Researcher: The target is an OmpA-like domain-containing protein from Fusobacteriales: MLNSEAPKEMTIVLDERSLNFDFDKSNVKPEYYDLLNNIKEFVEQNNYEITIVGHTDSIGSNAYNFKLSRRRAESVKAKLLEFGLTEDRIVGIEAMGEEQPIATNETKEGRAQNRRVEFKLIQRENK

The starting binder is this antibody Fv: VH: QITLKESGPTLVKPTQTLTLTCTVSGFSFTQFRDHWIRQPPGKALEWLGVIDSFDKKTYNAAFMSRLTITKDNSKNQVVLTMNNMDPVDTATYYCARGGLFGRRIDYWGQGTLVTVSS VL: DIQMTQSPSSLSASVGDRVTITCKASQDINMRLAWYQQKPGKAPKLLIYDTDVRYTGVPDRFSGSGYGTDFTFTISSLQPEDIATYFCQQYRSYPYTFGQGTKLEIK

The two are predicted to dock like this:
């Protein structure tokens, strides 16, 4: 989104409806390339730095999900760099596994919301 | 080049207040937390507290009655103030960097030894 | 507070040996464990975070494993420059807490 009054801090959430992975996979599918490129351009145009945070639902072991969340966040980072985002704009990769649900893990719909990647954006002061 | 440098007195008398300054450079001050940690001679490291880029502070309960951490963004400085110093507070004091969203500590200053004696 | 108990407190090994140090947390810390190297008179240096992720520039002879309360740090082939004290640190919850350290010496 191109906005001359973009907030100083925000979170972009990509859950299963916005960006999903095949079962047990961490590669970013081509159908999401335009979405990620739009995010890259938004970050550049509004002078953000980002932290990419991976999350899973509660299916599987905690240790497995921790590693899966990191792999997914790393894959998203790799794609953003491929699209030309400079590495210094990505200030962190964080893996949360299943530790930070935003919905119940008791329903299919809640688990889909928990399977997500978040972008934590904070504006640089020196644009 | 990321740097953190502690400065302040190296000798403090019992009951006096210690003030240490951490001057940082080479990274976006607004994206990171600043931690204070100390290491008494021959003993384990002790975490004292943290201040984030929005001035939120968390202190170790063992020290919180005597401890204040403040930040001056215009000078890229974080200041530790510790009241009522005692000889048991003799330690090397470090400032260190942690990520705003990730909580690991990844860069440490060189530390400054503070001796508390009469 | 989460207590971190490290074993052994000191260790002597030869160049080329495999070295293993353990760290036990008094409460579940998930994967939130770091390993540091500290040489005399120097600041700690981060080697491993999130249990098994090597920090940038850390040689691959350094590795970590574990989950929950039981963690292991390994140097696969000890080098002369690895003489240091090594310690673990949890960052699952405040206050952050540290192991007492393992002093590593070379025979």
């Amino acid at each position: 989104m191109l906005n001359s009054e973009a907030p100083k801090e925000m979170t972009i959430v990509l859950d299963e409806r916005s960006l999903n992975f095949d079962f047990d996979k961490s590669n970013v599918k081509p159908e999401y390339y335009d979405l990620l490129n739009n995010i890259k351009e938004f970050v550049e145009q509004n002078n953000y730095e980002i932290t990419i945070v991976g999350h899973t639902d509660s299916i599987g072991s905690n240790a497995y999900n921790f590693k899966l969340s990191r792999r997914r966040a790393e894959s998203v980072k790799a794609k953003l760099l491929e699209f030309g985002l400079t590495e210094d704009r990505i200030v962190g990769i964080e893996a949360m596994g299943e530790e930070q649900p935003i919905a119940t893990n008791e329903t299919k719909e809640g688990r889909a919301q928990n399977r997500r990647v978040e972008f934590k954006l904070i504006q640089r002061e020196n644009k | 080049q990321i740097t953190l440098k502690e400065s302040g007195p190296t000798l403090v008398k019992p009951t006096q207040t210690l003030t240490l300054t951490c001057t940082v450079s080479g990274f976006s001050f607004t994206q990171f937390r600043d931690h204070w940690i100390r290491q008494p001679p021959g003993k384990a490291l002790e975490w004292l507290g943290v201040i984030d880029s929005f001035d939120k502070k968390t202190y170790n309960a063992a020290f919180m009655s005597r401890l204040t951490i403040t930040k001056d963004n215009s000078k890229n400085q974080v200041v530790l103030t510790m009241n009522n110093m005692d000889p048991v507070d003799t330690a090397t004091y470090y400032c260190a960097r942690g990520g705003l969203f990730g909580r690991r500590i990844d860069y440490w200053g060189q530390g400054t030894l503070v001796t508390v004696s009469s | 507070d989460i207590q971190m108990t490290q074993s052994p407190s000191s260790l002597s090994a030869s160049v080329g040996d495999r070295v293993t140090i353990t760290c036990k947390a008094s409460q579940d810390i998930n994967m939130r464990l770091a390993w540091y190297q500290q040489k005399p008179g120097k600041a700690p240096k981060l080697l491993i975070y999130d249990t098994d992720v090597r920090y940038t520039g850390v040689p691959d002879r350094f590795s970590g494993s574990g989950y929950g309360t039981d963690f292991t740090f390994t140097i696969s082939s000890l080098q002369p420059e690895d003489i240091a004290t090594y310690f673990c640190q949890q960052y699952r919850s405040y206050p952050y807490t540290f192991g007492q350290g393992t002093k590593l010496e070379i025979k």

Where does it sit?

Modeller: VH covers a strand surface including target Glu49, Thr51, Lys120 and Ile122. VL meets a helix bearing target Phe66, Lys67 and Arg70, and a loop at target Glu99. Numbering is sequential along each chain. All structures and binding effects here come from computation, not measurement.

Researcher: Does VH Gln31→Tyr give better affinity than the start?

Modeller: No, predicted affinity is far poorer. This CDR-H1 glutamine rests against target Glu49 and Ile122. A ring may be too bulky here, but the mutant has no reliable pose to show it.

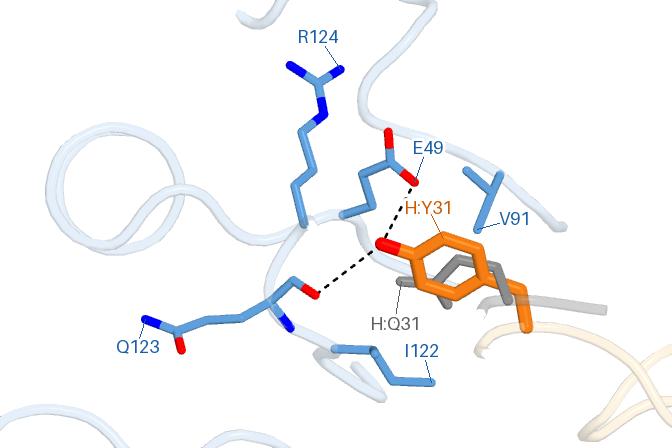
VH Gln31→Tyr near target Glu49 and Ile122, with the old side chain gray, the new one orange and target residues blue. Each close-up shows one of several predicted models, with close polar atoms joined by dashes; only those that persist from model to model count as bonds in the text.

Researcher: Should VH Gly102→Leu/VL Asp50→Ile go into affinity maturation?

Modeller: No, the pair is predicted to undermine binding severely. VH Gly102, in CDR-H3, grazes target Glu94, while VL Asp50, in CDR-L2, lies against target Phe66. The mutant cannot be placed with confidence, and neither edit can be blamed alone.

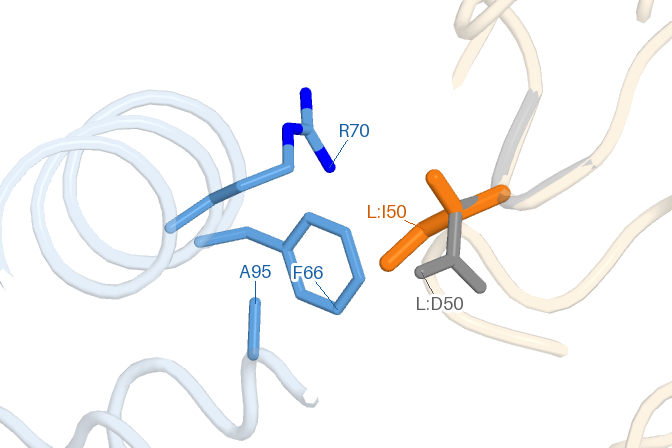
VL Asp50→Ile, laid onto the earlier design's pose, near target Phe66 and Arg70.

Researcher: Does VH Gly102→Pro make a better or a worse binder?

Modeller: A far worse one, by prediction. The pose is too uncertain to say what replaces glycine's faint contact with target Glu94. Proline restricts the backbone and might distort the loop.

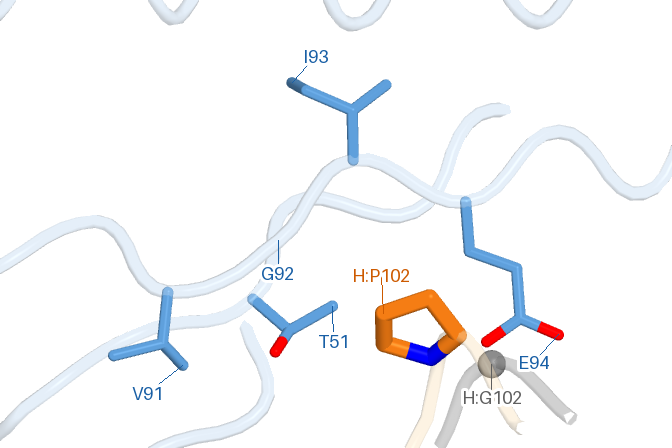
VH Gly102→Pro near target Thr51, Val91 and Glu94.

Researcher: Does VH Gln31→Gly sacrifice binding strength?

Modeller: No, predicted strength improves, making this the best design so far. Glutamine's packing against target Glu49 and Ile122 gives way to a backbone hydrogen bond to that glutamate. The VH Thr30 backbone gains one too, and VH Phe29 reaches target Val91. Removing the side chain probably lets the loop settle closer.

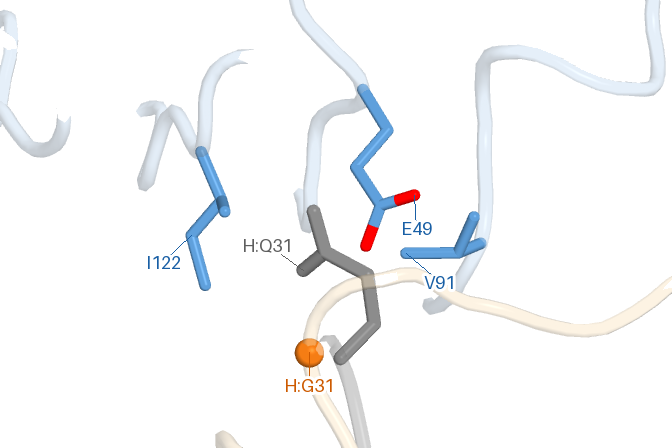
VH Gln31→Gly near target Glu49, Val91 and Ile122.

Researcher: Does VH Leu100→Ile improve on that design's affinity?

Modeller: No, modelled affinity is about equal, so leucine stays. Both isomers only brush target Ile122 from CDR-H3, so their branching seems to matter little.

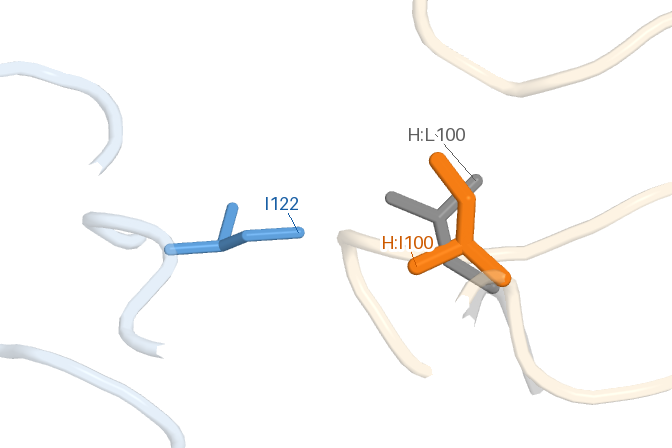
VH Leu100→Ile beside target Ile122.

Researcher: Does VH Thr30→Asn belong in a maturation round?

Modeller: It is optional, as predicted binding seems unaffected. The backbone bond to target Glu49 survives. Threonine's additional hydrogen bond to it and its contact with target Ile122 are traded for a bond to the backbone of target Gln123, apparently an even exchange. Threonine stays.

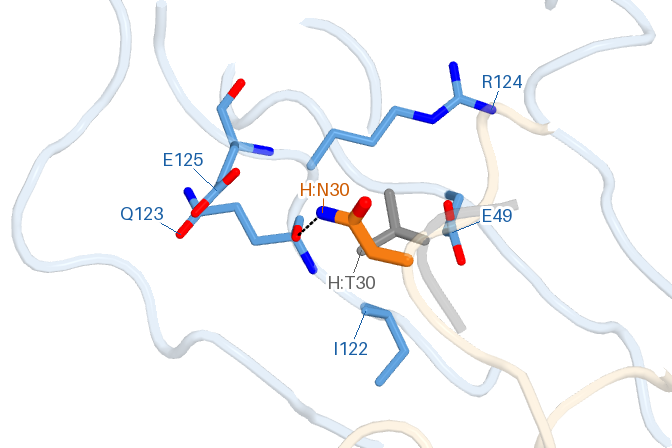
VH Thr30→Asn near target Glu49, Ile122 and Gln123.

Researcher: Is the binder better or worse with VH Phe101→Met/Gly102→Arg?

Modeller: Far worse in the predictions, so both are dropped. Methionine keeps the ring's contacts with target Thr51 and Lys120 but loses target Ile122, which VH Leu100 now meets. Arginine bonds to the backbone of target Val91 and leans on target Glu94. Losing the ring or accommodating a long, charged side chain could be costly, but the effects cannot be separated.

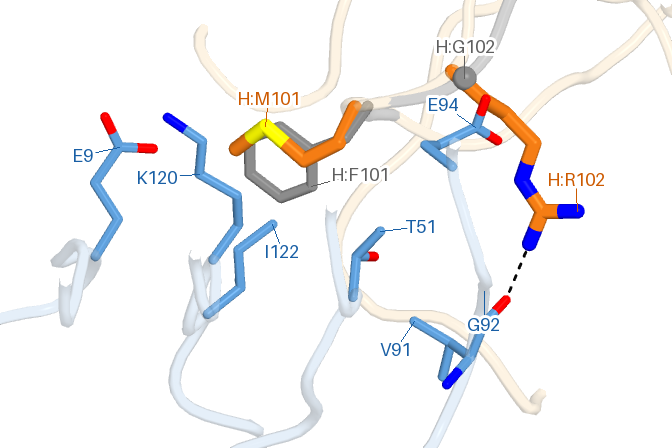
VH Phe101→Met/Gly102→Arg near target Thr51, Val91, Glu94, Lys120 and Ile122.

Researcher: Does VH Gly31→Ala cost binding strength?

Modeller: Yes, computed strength falls, and glycine stays. Alanine touches target Val91 and VH Thr30 touches target Glu125, but both backbone bonds to target Glu49 disappear. VH Phe29 leaves target Val91, VH Thr30 leaves target Ile122, and VH Arg104 nears the similarly charged target Arg70. Even a methyl group seems to shift the loop.

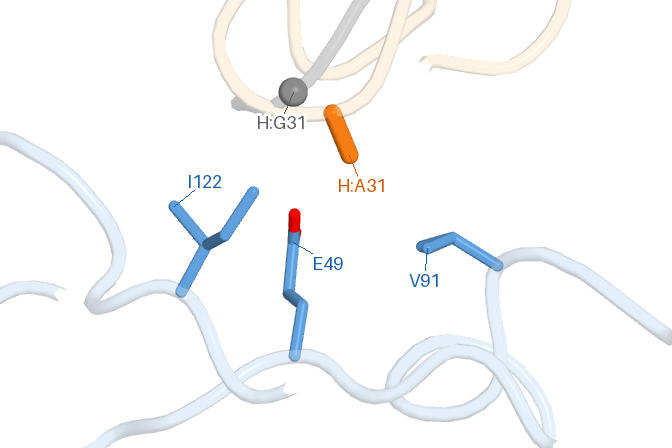
VH Gly31→Ala near target Glu49, Val91 and Ile122.

Researcher: Does VH Phe54→Arg/Phe101→Tyr give better affinity?

Modeller: Yes, predicted affinity is better, and both join the best design so far. In CDR-H2, arginine replaces packing against target Glu9 and Ile122 with a salt bridge to that glutamate. Tyrosine retains the ring contacts with target Thr51, Lys120 and Ile122. Charge pairing is a plausible reason, though neither edit is tested alone.

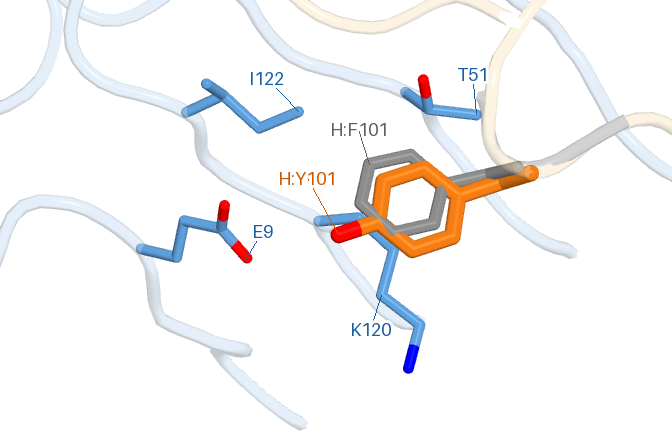
VH Phe101→Tyr near target Glu9, Thr51, Lys120 and Ile122.

Researcher: Should maturation include VL Asp50→Tyr?

Modeller: No, it is expected to weaken binding greatly. In the best design so far, the aspartate forms a salt bridge with target Arg70. Tyrosine instead meets target Phe66 and bonds to the backbone of target Ala95, while VL Arg32 gains a salt bridge to target Glu99. These apparently cannot replace the acid beside that arginine.

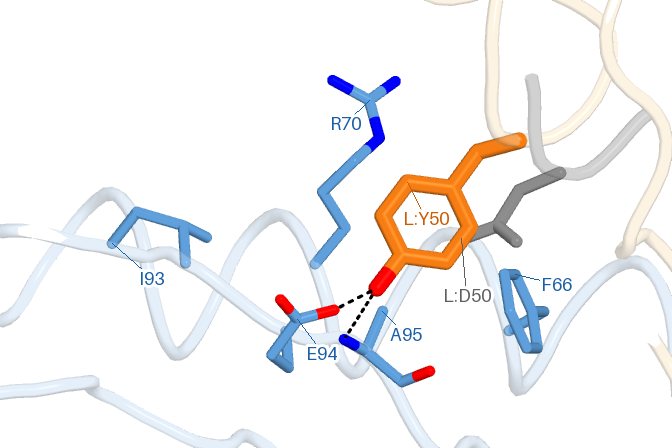
VL Asp50→Tyr near target Phe66, Arg70 and Ala95.

Researcher: Does VH Gly31→Lys leave the binder better or worse?

Modeller: Far worse, as modelled. Lysine forms a salt bridge with target Glu49 and touches target Ile122, but both backbone bonds to the glutamate go, along with the packing of VH Phe29 and Thr30. As with alanine, a side chain appears to unseat the loop, even with a matching charge.

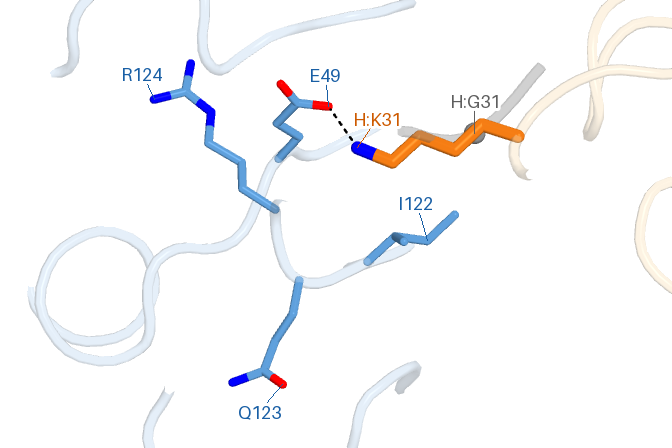
VH Gly31→Lys near target Glu49 and Ile122.

Researcher: Does VL Tyr49→Glu give up binding strength?

Modeller: Yes, predicted strength drops sharply, so tyrosine stays. Either residue at this framework position hardly reaches target Arg70, so direct contacts do not explain it. The effect may be indirect: VH Phe29 loses target Val91, and VH Thr30 loses target Ile122 and its backbone bond to target Glu49.

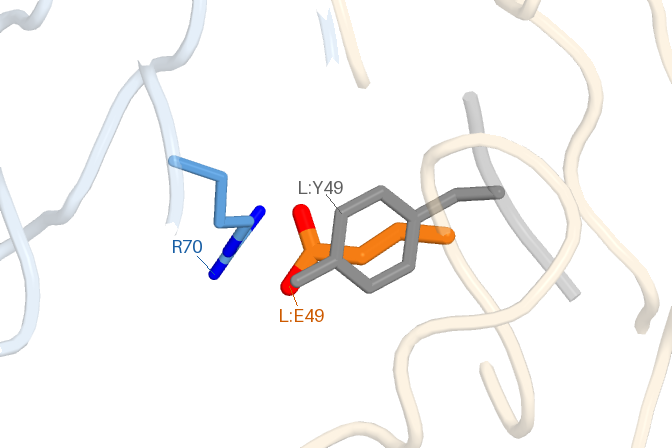
VL Tyr49→Glu beside target Arg70.

Researcher: Does VH Thr30→Tyr/VL Arg32→Leu raise affinity?

Modeller: No, computed affinity is about equal, and neither is kept. Tyrosine preserves the backbone bond to target Glu49 and exchanges contact with target Ile122 for packing against target Glu49, Arg124 and Glu125. Leucine, in CDR-L1, still meets target Phe66 but loses arginine's bond to the backbone of target Ala95. VH Arg54, Leu100 and Tyr101 add packing, so gains and losses may cancel.

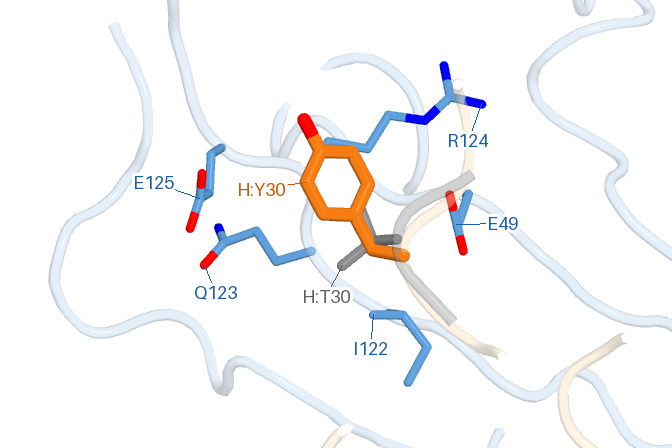
VH Thr30→Tyr near target Glu49, Arg124 and Glu125.

Researcher: Should VH Gly102→Ile go into affinity maturation?

Modeller: Yes, it is predicted to boost binding and gives the best design so far. Where glycine only skims target Glu94, isoleucine lies against target Thr51, Val91 and Gly92, probably filling unused space. VH Phe29 adds contacts with target Glu49 and Ile90. The VH Arg103 backbone bonds to target Glu94, which loses its salt bridge to VH Arg104.

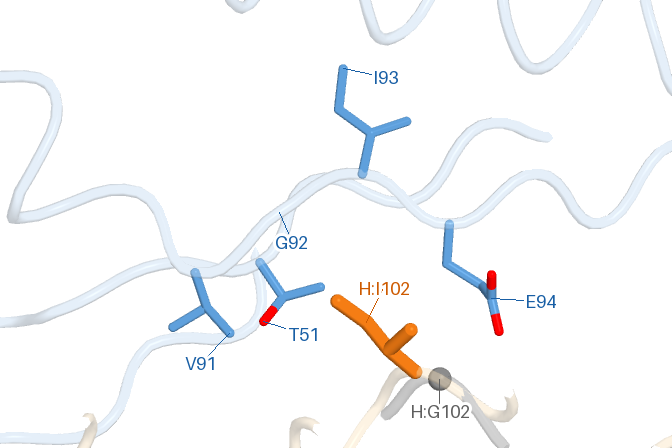
VH Gly102→Ile near target Thr51, Val91 and Gly92.

Researcher: Does VH Ile102→Leu make a better or a worse binder?

Modeller: Neither; predicted binding is comparable, and isoleucine stays. Leucine covers the same patch and also touches target Glu94, so either aliphatic shape seems to fit. That casts suspicion on VL Asp50→Ile in the earlier double mutant, although the background differs.

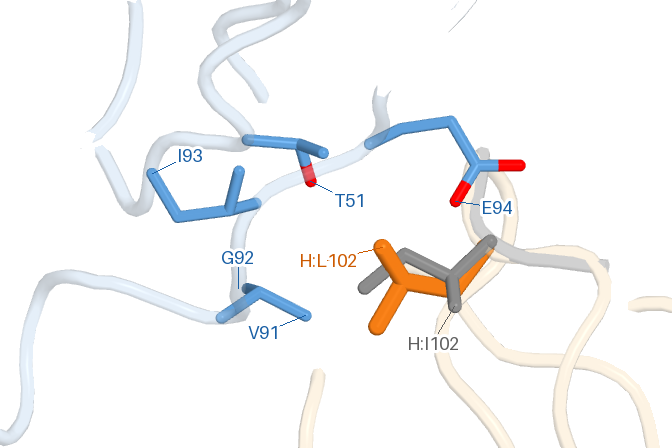
VH Ile102→Leu near target Thr51, Val91, Gly92 and Glu94.

Researcher: Which design is best overall?

Modeller: The one carrying VH Gln31→Gly/Phe54→Arg/Phe101→Tyr/Gly102→Ile. It is predicted to bind far better than the start, and its interface is modelled with confidence.

Its sequence is: VH: QITLKESGPTLVKPTQTLTLTCTVSGFSFTGFRDHWIRQPPGKALEWLGVIDSRDKKTYNAAFMSRLTITKDNSKNQVVLTMNNMDPVDTATYYCARGGLYIRRIDYWGQGTLVTVSS VL: DIQMTQSPSSLSASVGDRVTITCKASQDINMRLAWYQQKPGKAPKLLIYDTDVRYTGVPDRFSGSGYGTDFTFTISSLQPEDIATYFCQQYRSYPYTFGQGTKLEIK

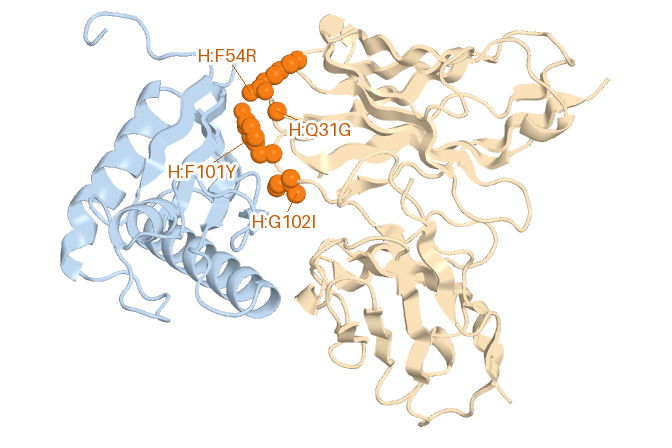
The whole final complex, with the target pale blue, the binder pale orange and side chains that differ from the start as orange spheres.

Researcher: What does this target want from a binder?

Modeller: On the strands, the predictions favor glycine at VH 31, letting the loop backbone bond to target Glu49, and isoleucine or leucine at VH 102 against target Thr51, Val91 and Gly92. They also favor an aromatic ring at VH 101 over target Lys120 and Ile122, and arginine at VH 54 facing target Glu9, though both rest on paired edits. VH 30 and 100 tolerate some variation.

On the helix, they favor keeping VL Asp50 beside target Arg70. The modelled interface also pairs VL Asp52 with target Lys67 and VL Arg92 with target Glu99, while VL Met31 and Arg32 cover target Phe66.

They disfavor side chains at VH 31, proline at VH 102, the combination of VH Met101 and Arg102, a bulky neutral residue at VL 50, and glutamate at VL 49. Here, a new contact is not expected to pay if it pulls the CDR-H1 backbone away from target Glu49.